The target was a purine catabolism regulatory protein from Streptomyces, or possibly a single domain of it. Its binding site lay across several helices and the loops between them, and it was rich in arginine. The binder was an antibody Fv, made of paired heavy-chain and light-chain variable domains.

Target sequence: MADLVRSVLVPLQQARGGAQPLLETLTAYFDSGCVAAEAARRLSLSVRAFTYRLERIQHLTGANPADPVHRYTLQTAVIGARLLDWPAKTL

Starting antibody: VH: QVQLQQPGADLVRPGVSVKLSCKASGYTDTNYYINWVKQRPGQGLEWIGMIDPEDGKTRLSQKFKDKATLTVDKSSSTAYMQLSSPTSEDSAVYYCARMDMLTGGMYYWGQGTLVTVSA VL: DIVLTQSPASLTVSLGQRATISCRASKSLTEGWRRSLEWYQQKPGQPPKLLIYRVSNLESGIPARFSGSGSRTDFTLTINPVEADDVATYYCQQHYEYPITFGGGTKLEIK

Here is the predicted structure of the unmutated complex.
Amino acid sequence: MADLVRSVLVPLQQARGGAQPLLETLTAYFDSGCVAAEAARRLSLSVRAFTYRLERIQHLTGANPADPVHRYTLQTAVIGARLLDWPAKTL
Amino acid sequence: QVQLQQPGADLVRPGVSVKLSCKASGYTDTNYYINWVKQRPGQGLEWIGMIDPEDGKTRLSQKFKDKATLTVDKSSSTAYMQLSSPTSEDSAVYYCARMDMLTGGMYYWGQGTLVTVSA
Amino acid sequence: DIVLTQSPASLTVSLGQRATISCRASKSLTEGWRRSLEWYQQKPGQPPKLLIYRVSNLESGIPARFSGSGSRTDFTLTINPVEADDVATYYCQQHYEYPITFGGGTKLEIK
């Protein structure tokens, strides 16, 4: 679990504000069934702001959250991050 | 270097609408909101609203829905706030501030425009 | 609207001491990874300056003697040790939901 989080999600720490805003974005995206408009609404963001965050995630991780294969890896890593209390706790 | 340029002062007659400007420079991306914040002398900060400079969509505080109109001119990277029917209650410093879409923090602030509504 | 209640309204401390400023929200500002509270410093004649974002994250260029903490509805800005340059008014701000709101401010003075 820790190795998956390290390889997939640690690159998000390079973003302004660290990894947490982008983990929040991924969680809302997956919890909404990958419907950007619903995820944006849950986070009190415009769809444009939410889409910008998804683009930042793809840039930093190399994985497109909207691509089914990449999505599986990202979802599994996000679950792992929640279970490990990352990034609040170090890996 | 990102900067938000505001005129230092504007003297306004009661009832004559005034349009305040906030010119962005230093970088031209649009992944931020321009917020407007009011501060009367010796008072706290009061959020007026915000505008997305890419698509011009706005969100206003209910208190200001009939007082303020937010617009943007993308070609000049300038945001505007129009105050309708100014009264002495509108005499204040008006700040524009750039709010980051990743964190929600207002990282860059203009120096503010002091609006004085003459008697 | 989410109301942010700051206390105290003014605070006088000696140089080198700890200053603690409270911000209480009428609704929880933390859920999951959401941390929708910021702290700003404002000196007379100047615009506000971001100190702390997302409850506890120190903005670049801000001295480490500033720190933020808290969760749910109770948040704290701590300045330790207080220096002469810290004379200012401090505001908390939430963006958990619209409209964005600010606390009423806490004025810090040195005795």

Residues are numbered sequentially along each chain, without an antibody numbering scheme. All structures here were modeled, and every binding effect is a prediction rather than a measurement.

In the starting model, the heavy chain faced target residues R16, S46, R48, A49, Y52 and R53. The light chain met the stretch from G17 to E24, along with R42, L43, S44, V78 and R82. Each candidate carried one mutation and was compared with the parent sequence, meaning the best design up to that point.

## Candidate 1: heavy-chain M101S

Heavy-chain M101S scored far below the parent sequence. This CDR-H3 methionine had packed against target A49 and Y52 while its backbone hydrogen-bonded to R53. With serine, the antibody could not be placed reliably on the target. A short, polar side chain probably left too much of that nonpolar surface uncovered.

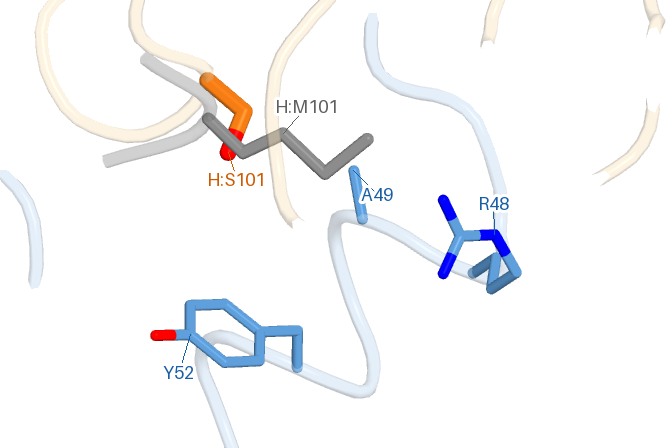
Heavy-chain M101S is shown with target R48, A49 and Y52, with the old side chain in gray, the new one in orange and target residues in blue. Here and below, any dashes link polar atoms that lie close in one sampled model; the text follows the consensus of the predictions, so the two can differ.

## Candidate 2: light-chain R54Y

Light-chain R54Y ranked level with the parent sequence, which was retained. In CDR-L2, the arginine had hydrogen-bonded to target Q20, rested against P21 and formed a salt bridge with E24. Tyrosine packed against Q20 and P21 and reached E24 with a hydrogen bond. Light-chain N57 also gained a hydrogen bond to the target's G17 backbone, and light-chain E59 a salt bridge with R16. Together, these contacts apparently made up for the lost charge.

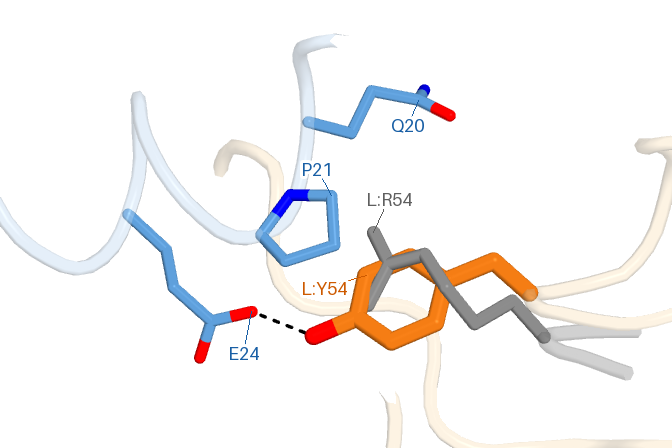
Light-chain R54Y is shown beside target Q20, P21 and E24.

## Candidate 3: light-chain W33L

Light-chain W33L was predicted to impair binding. The CDR-L1 tryptophan had spanned target Q20, L23, E24, V78 and R82, whereas leucine reached only L23 and E24. Light-chain R34 picked up a hydrogen bond to target S44, and light-chain R54 traded its hydrogen bond to Q20 for packing. Leucine was hydrophobic too, but it seemed too small to replace the broad indole ring.

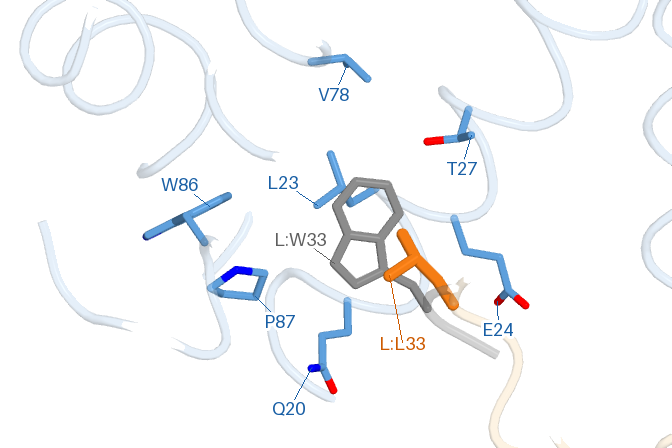
Light-chain W33L is shown among target residues including Q20, L23, E24 and V78.

## Candidate 4: heavy-chain L102D

With heavy-chain L102D, the design underperformed badly in silico. The CDR-H3 leucine had lain against target Y52, with its backbone hydrogen-bonded to R53, and the mutant gave no dependable model of the complex. An acid might seem a natural partner for the nearby arginines, but this position more likely needed nonpolar packing.

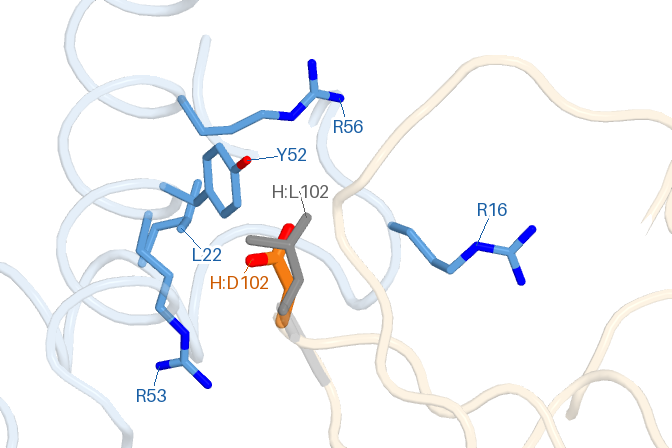
Heavy-chain L102D is shown with target R16, L22, Y52, R53 and R56.

## Candidate 5: heavy-chain L102P

Heavy-chain L102P ranked far lower than the parent sequence. Leucine's contacts with target Y52 and R53 gave way to an uncertain binding arrangement. Proline is nonpolar, but it has less reach and restricts the backbone, and either property could have disturbed the loop's fit.

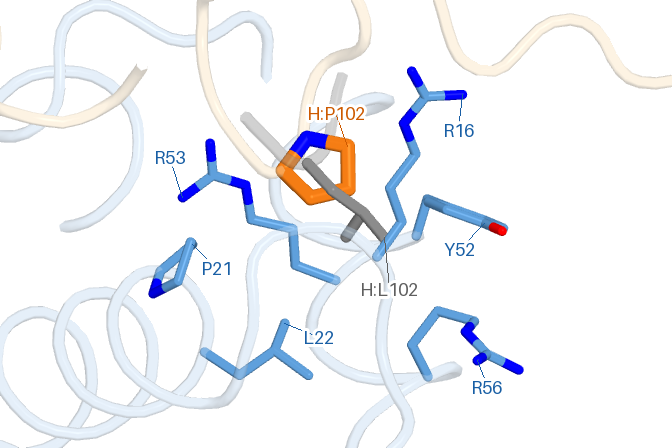
Heavy-chain L102P is shown near target P21, L22, Y52, R53 and R56.

## Candidate 6: heavy-chain L102S

A large predicted loss of binding followed heavy-chain L102S. Again, the modeling produced no trustworthy complex. Serine brought neither aspartate's charge nor proline's rigidity, so the simplest explanation for all three results was the loss of leucine's hydrophobic bulk against target Y52.

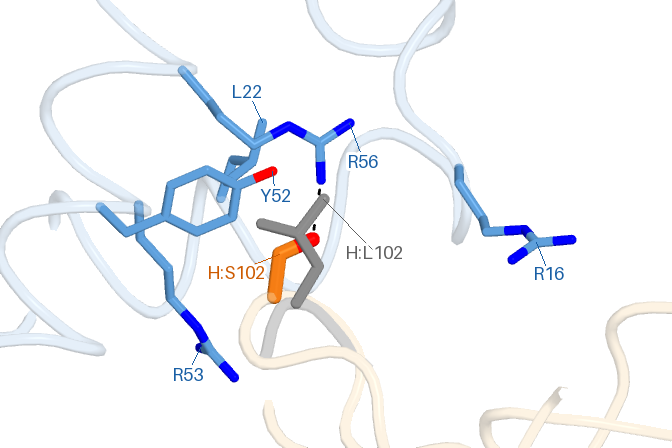
Heavy-chain L102S is shown alongside target R16, L22, Y52, R53 and R56.

## Candidate 7: light-chain Y98L

Light-chain Y98L outperformed the parent sequence in silico and replaced it. The CDR-L3 tyrosine had packed against target S44, which leucine only grazed. New packing appeared elsewhere: heavy-chain Y33 against target S46, heavy-chain L102 against P21, and light-chain R54 against Q20. Removing the ring may have let the antibody settle more closely onto the rest of the site.

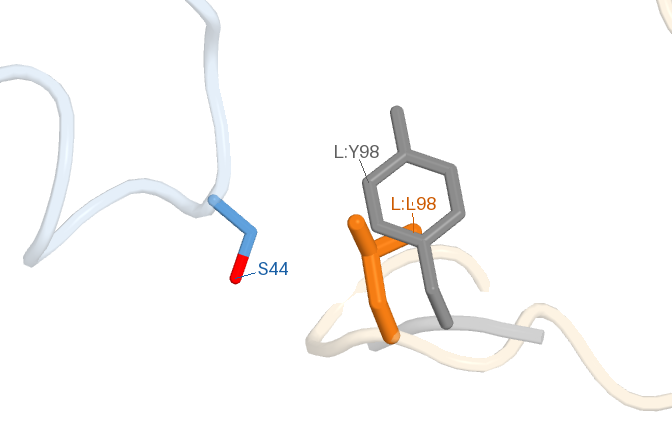
Light-chain Y98L is shown next to target S44.

## Candidate 8: heavy-chain G104S

Heavy-chain G104S was predicted to improve binding and joined light-chain Y98L in the parent sequence. Glycine had made no lasting contact from this CDR-H3 position, but serine hydrogen-bonded to target R53. Heavy-chain N31 also gained a hydrogen bond to R48, while heavy-chain L102 lost its packing with P21 and light-chain W33 with E24. The small hydroxyl probably helped by accepting a hydrogen bond from an arginine that the loop's backbone already held.

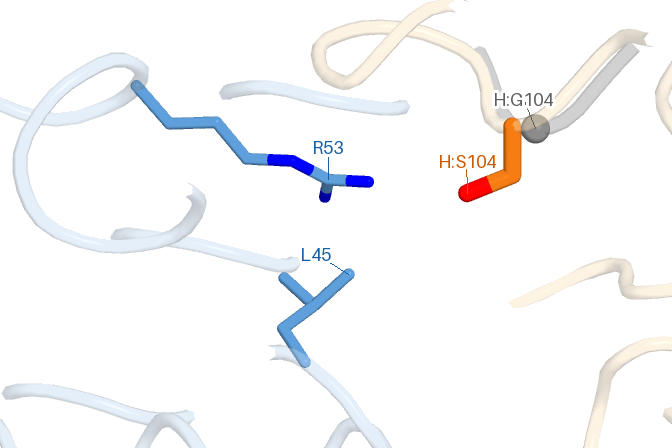
Heavy-chain G104S is shown with target L45 and R53.

## Candidate 9: light-chain S56T

Light-chain S56T left predicted binding essentially unchanged and was not kept. Neither serine nor threonine made steady contact with the target from this CDR-L2 position, so the added methyl group had no obvious partner.

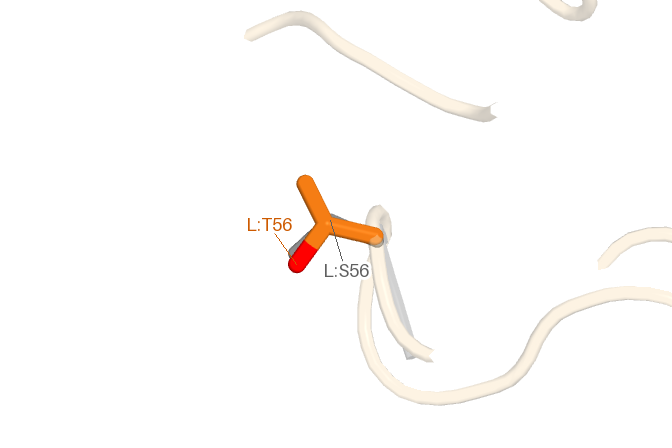
Light-chain S56T is shown with no target residue close enough to be drawn.

## Candidate 10: light-chain L98G

Light-chain L98G scored about the same as the parent sequence, so leucine stayed. Both residues only brushed target S44, although the glycine model added a hydrogen bond from heavy-chain R59 to the S44 backbone. Since the side chain could be removed at no apparent cost, the earlier gain here probably came from losing tyrosine more than from adding leucine.

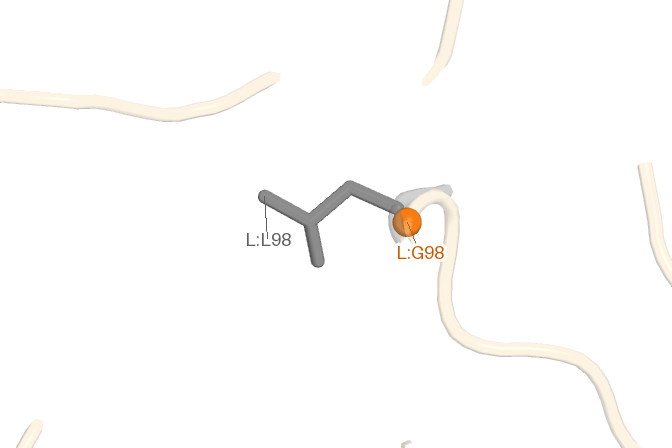
Light-chain L98G is shown without target residues, as none lay near enough.

## Candidate 11: light-chain H95N

Light-chain H95N ranked lower than the parent sequence. This CDR-L3 position had no stable target contact before or after, yet the heavy chain's packing shifted. Heavy-chain D100 gained contact with target R16, and heavy-chain L102 with Y52 and R56. Meanwhile, heavy-chain Y33 lost its packing with S46, and heavy-chain L102 with L22. These mixed changes did not clearly explain the drop.

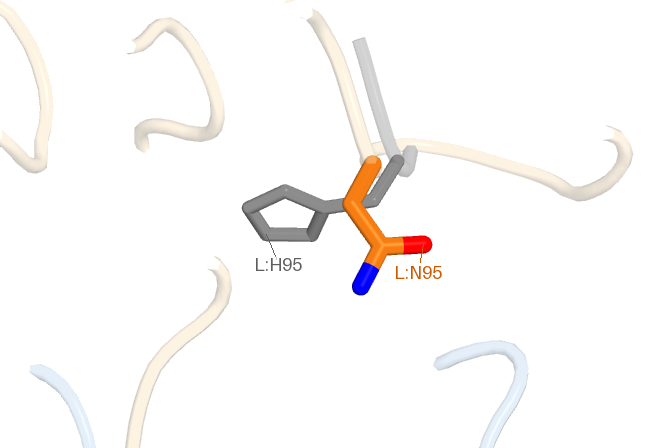
Light-chain H95N is shown with no target residue in drawing range.

## Candidate 12: heavy-chain G105V

Heavy-chain G105V scored above the parent sequence and was carried forward with the two earlier gains. Neither glycine nor valine engaged the target steadily. However, heavy-chain L102 gained packing against target A15, Y52 and R56, while heavy-chain Y33 lost its packing with S46 and heavy-chain T103 with R16. Valine allows fewer backbone conformations than glycine, so it may have steadied CDR-H3 in a shape that seated the leucine more fully.

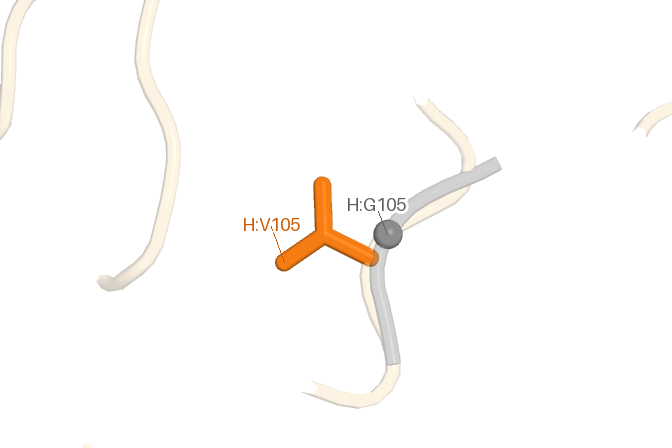
Heavy-chain G105V is shown without any target residue close enough to include.

## Candidate 13: light-chain R54V

Light-chain R54V underperformed the parent sequence in silico. Arginine's packing against target P21 and its salt bridge with E24 disappeared, leaving valine in faint contact with G17. Changes elsewhere were mixed: light-chain E59 gained a salt bridge with target R16, for example, while light-chain R34 lost its packing with L43. Given that tyrosine had been tolerated earlier, the position seemed to need length and a polar tip able to reach E24, but not necessarily a charge.

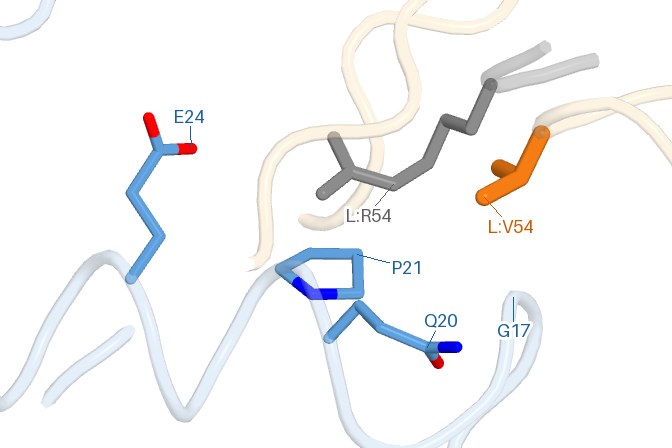
Light-chain R54V is shown with target G17, Q20, P21 and E24.

## Candidate 14: heavy-chain T30D

Heavy-chain T30D made no real difference to the ranking and was set aside. This CDR-H1 residue hydrogen-bonded to target R48 through its backbone, which aspartate did just as threonine had. The new negative charge formed no salt bridge, despite the arginine nearby.

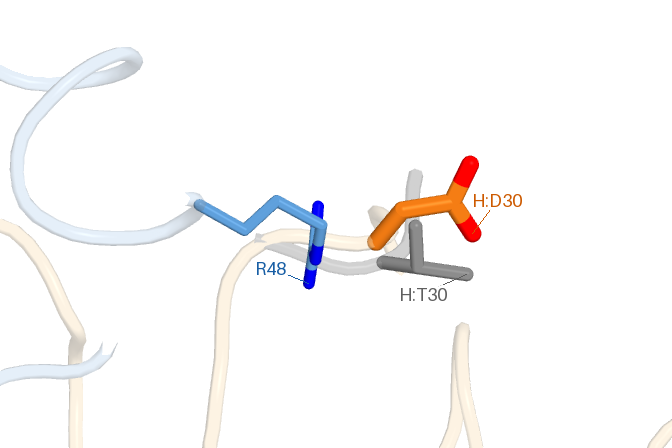
Heavy-chain T30D is shown beside target R48.

## Candidate 15: light-chain H95N

Tried on the parent sequence that now included heavy-chain G105V, light-chain H95N scored on a par with it and was not adopted. The position still made no steady target contact, and this time the other contacts held. The valine may have made the interface less sensitive to this mutation, though variation between predictions could also explain the difference.

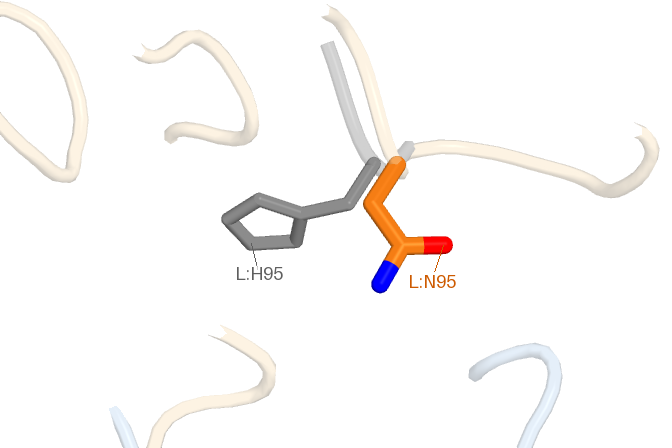
Light-chain H95N is shown in the later design, with no target residue near enough to draw.

## Candidate 16: heavy-chain S104Q

Heavy-chain S104Q was predicted to bind about as well as the parent sequence, and serine remained. Glutamine preserved the hydrogen bond to target R53, added one to the L43 backbone and packed against L45. Elsewhere, heavy-chain D100 and T103 engaged target R16, and heavy-chain L102 touched P21. The extra contacts brought no net benefit, perhaps because fixing a longer, flexible side chain in place has its own cost.

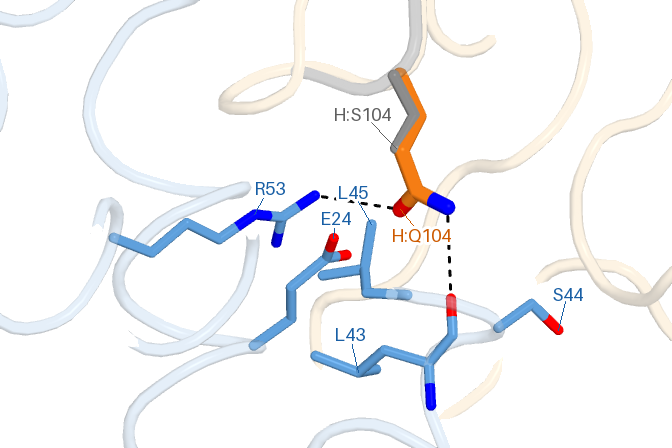
Heavy-chain S104Q is shown with target E24, L43, S44, L45 and R53.

## Candidate 17: heavy-chain S104W

Heavy-chain S104W fell far below the parent sequence in score. Tryptophan packed against target S44 and L45 but gave up the hydrogen bond to R53. Heavy-chain L102 lost its packing with A15 and Y52 while gaining P21. Light-chain R34 lost its packing with L43, and light-chain R54 gained a hydrogen bond to Q20. The bulky ring probably displaced its neighbors as well as removing the bond that serine and glutamine had shared.

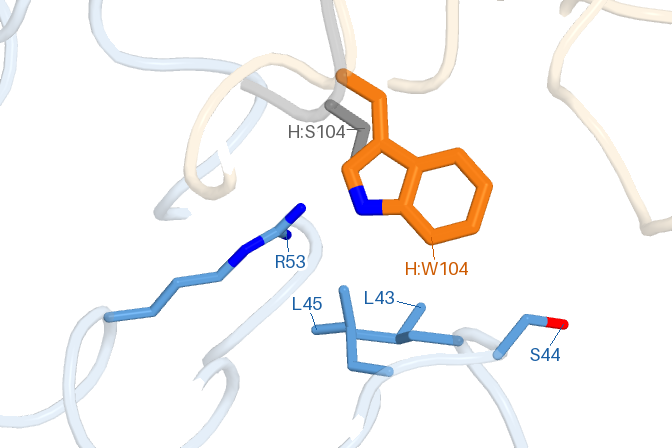
Heavy-chain S104W is shown among target L43, S44, L45 and R53.

## Candidate 18: heavy-chain R59V

Heavy-chain R59V ranked neither higher nor lower, leaving the parent sequence in place. The CDR-H2 arginine had only skimmed target S44, and valine made no consistent contact. So marginal an interaction apparently contributed little.

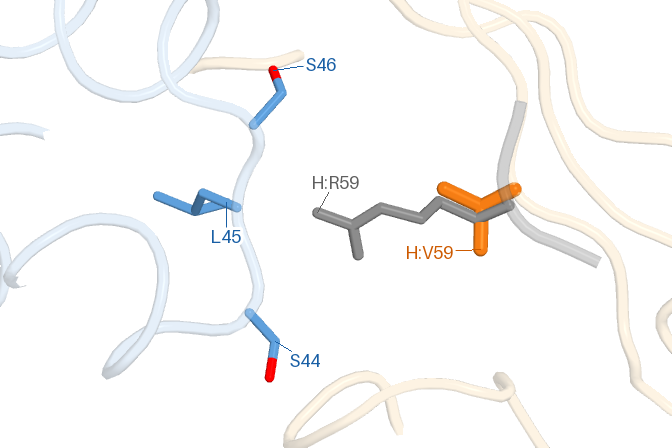
Heavy-chain R59V is shown near target S44, L45 and S46.

## The final design

The best design combined heavy-chain G104S+G105V with light-chain Y98L. It ranked far higher than the starting antibody, and its interface was modeled with confidence. Of the three new side chains, only the serine made a steady target contact.

Final antibody: VH: QVQLQQPGADLVRPGVSVKLSCKASGYTDTNYYINWVKQRPGQGLEWIGMIDPEDGKTRLSQKFKDKATLTVDKSSSTAYMQLSSPTSEDSAVYYCARMDMLTSVMYYWGQGTLVTVSA VL: DIVLTQSPASLTVSLGQRATISCRASKSLTEGWRRSLEWYQQKPGQPPKLLIYRVSNLESGIPARFSGSGSRTDFTLTINPVEADDVATYYCQQHYELPITFGGGTKLEIK

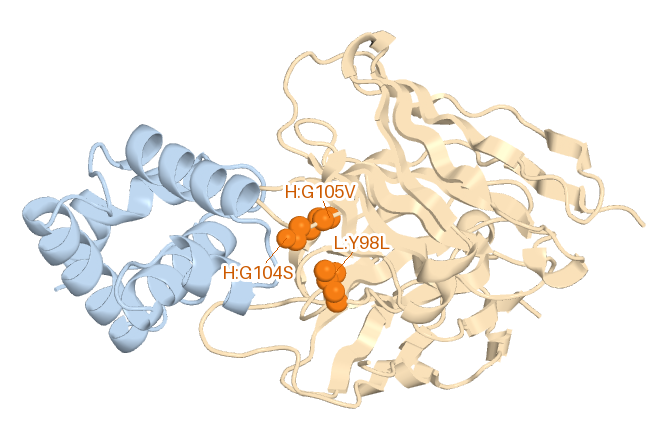
The final complex is shown with the target in pale blue, the antibody in pale orange and the side chains that differ from the start as orange spheres.

## What this target wanted

The predictions favored a substantial hydrophobic pair in CDR-H3. Heavy-chain M101 covered target R48, A49 and Y52, heavy-chain L102 covered A15, L22, Y52 and R56, and both held R53 through their backbones. Nearby, the models preferred serine or glutamine at heavy-chain 104 to hydrogen-bond with R53, and valine over glycine at heavy-chain 105.

On the light chain, they favored the broad ring of W33 against target Q20, L23, A81 and R82. Light-chain 54 suited a long side chain with a polar tip, arginine or tyrosine, reaching P21 and E24. Light-chain 98 did better with leucine than tyrosine, and glycine served about as well. Heavy-chain N31, Y33 and D52 made polar contacts with target S46 or R48, and light-chain R34 with the R42 backbone, but these positions were never varied.

The predictions argued against short or polar replacements at heavy-chain 101 and 102, tryptophan at heavy-chain 104, and smaller aliphatic residues at light-chain 33 and 54. Despite the site's many arginines, neither added aspartate helped. The models instead favored keeping the hydrophobic packing intact and supporting it with a well-placed hydrogen bond to target R53.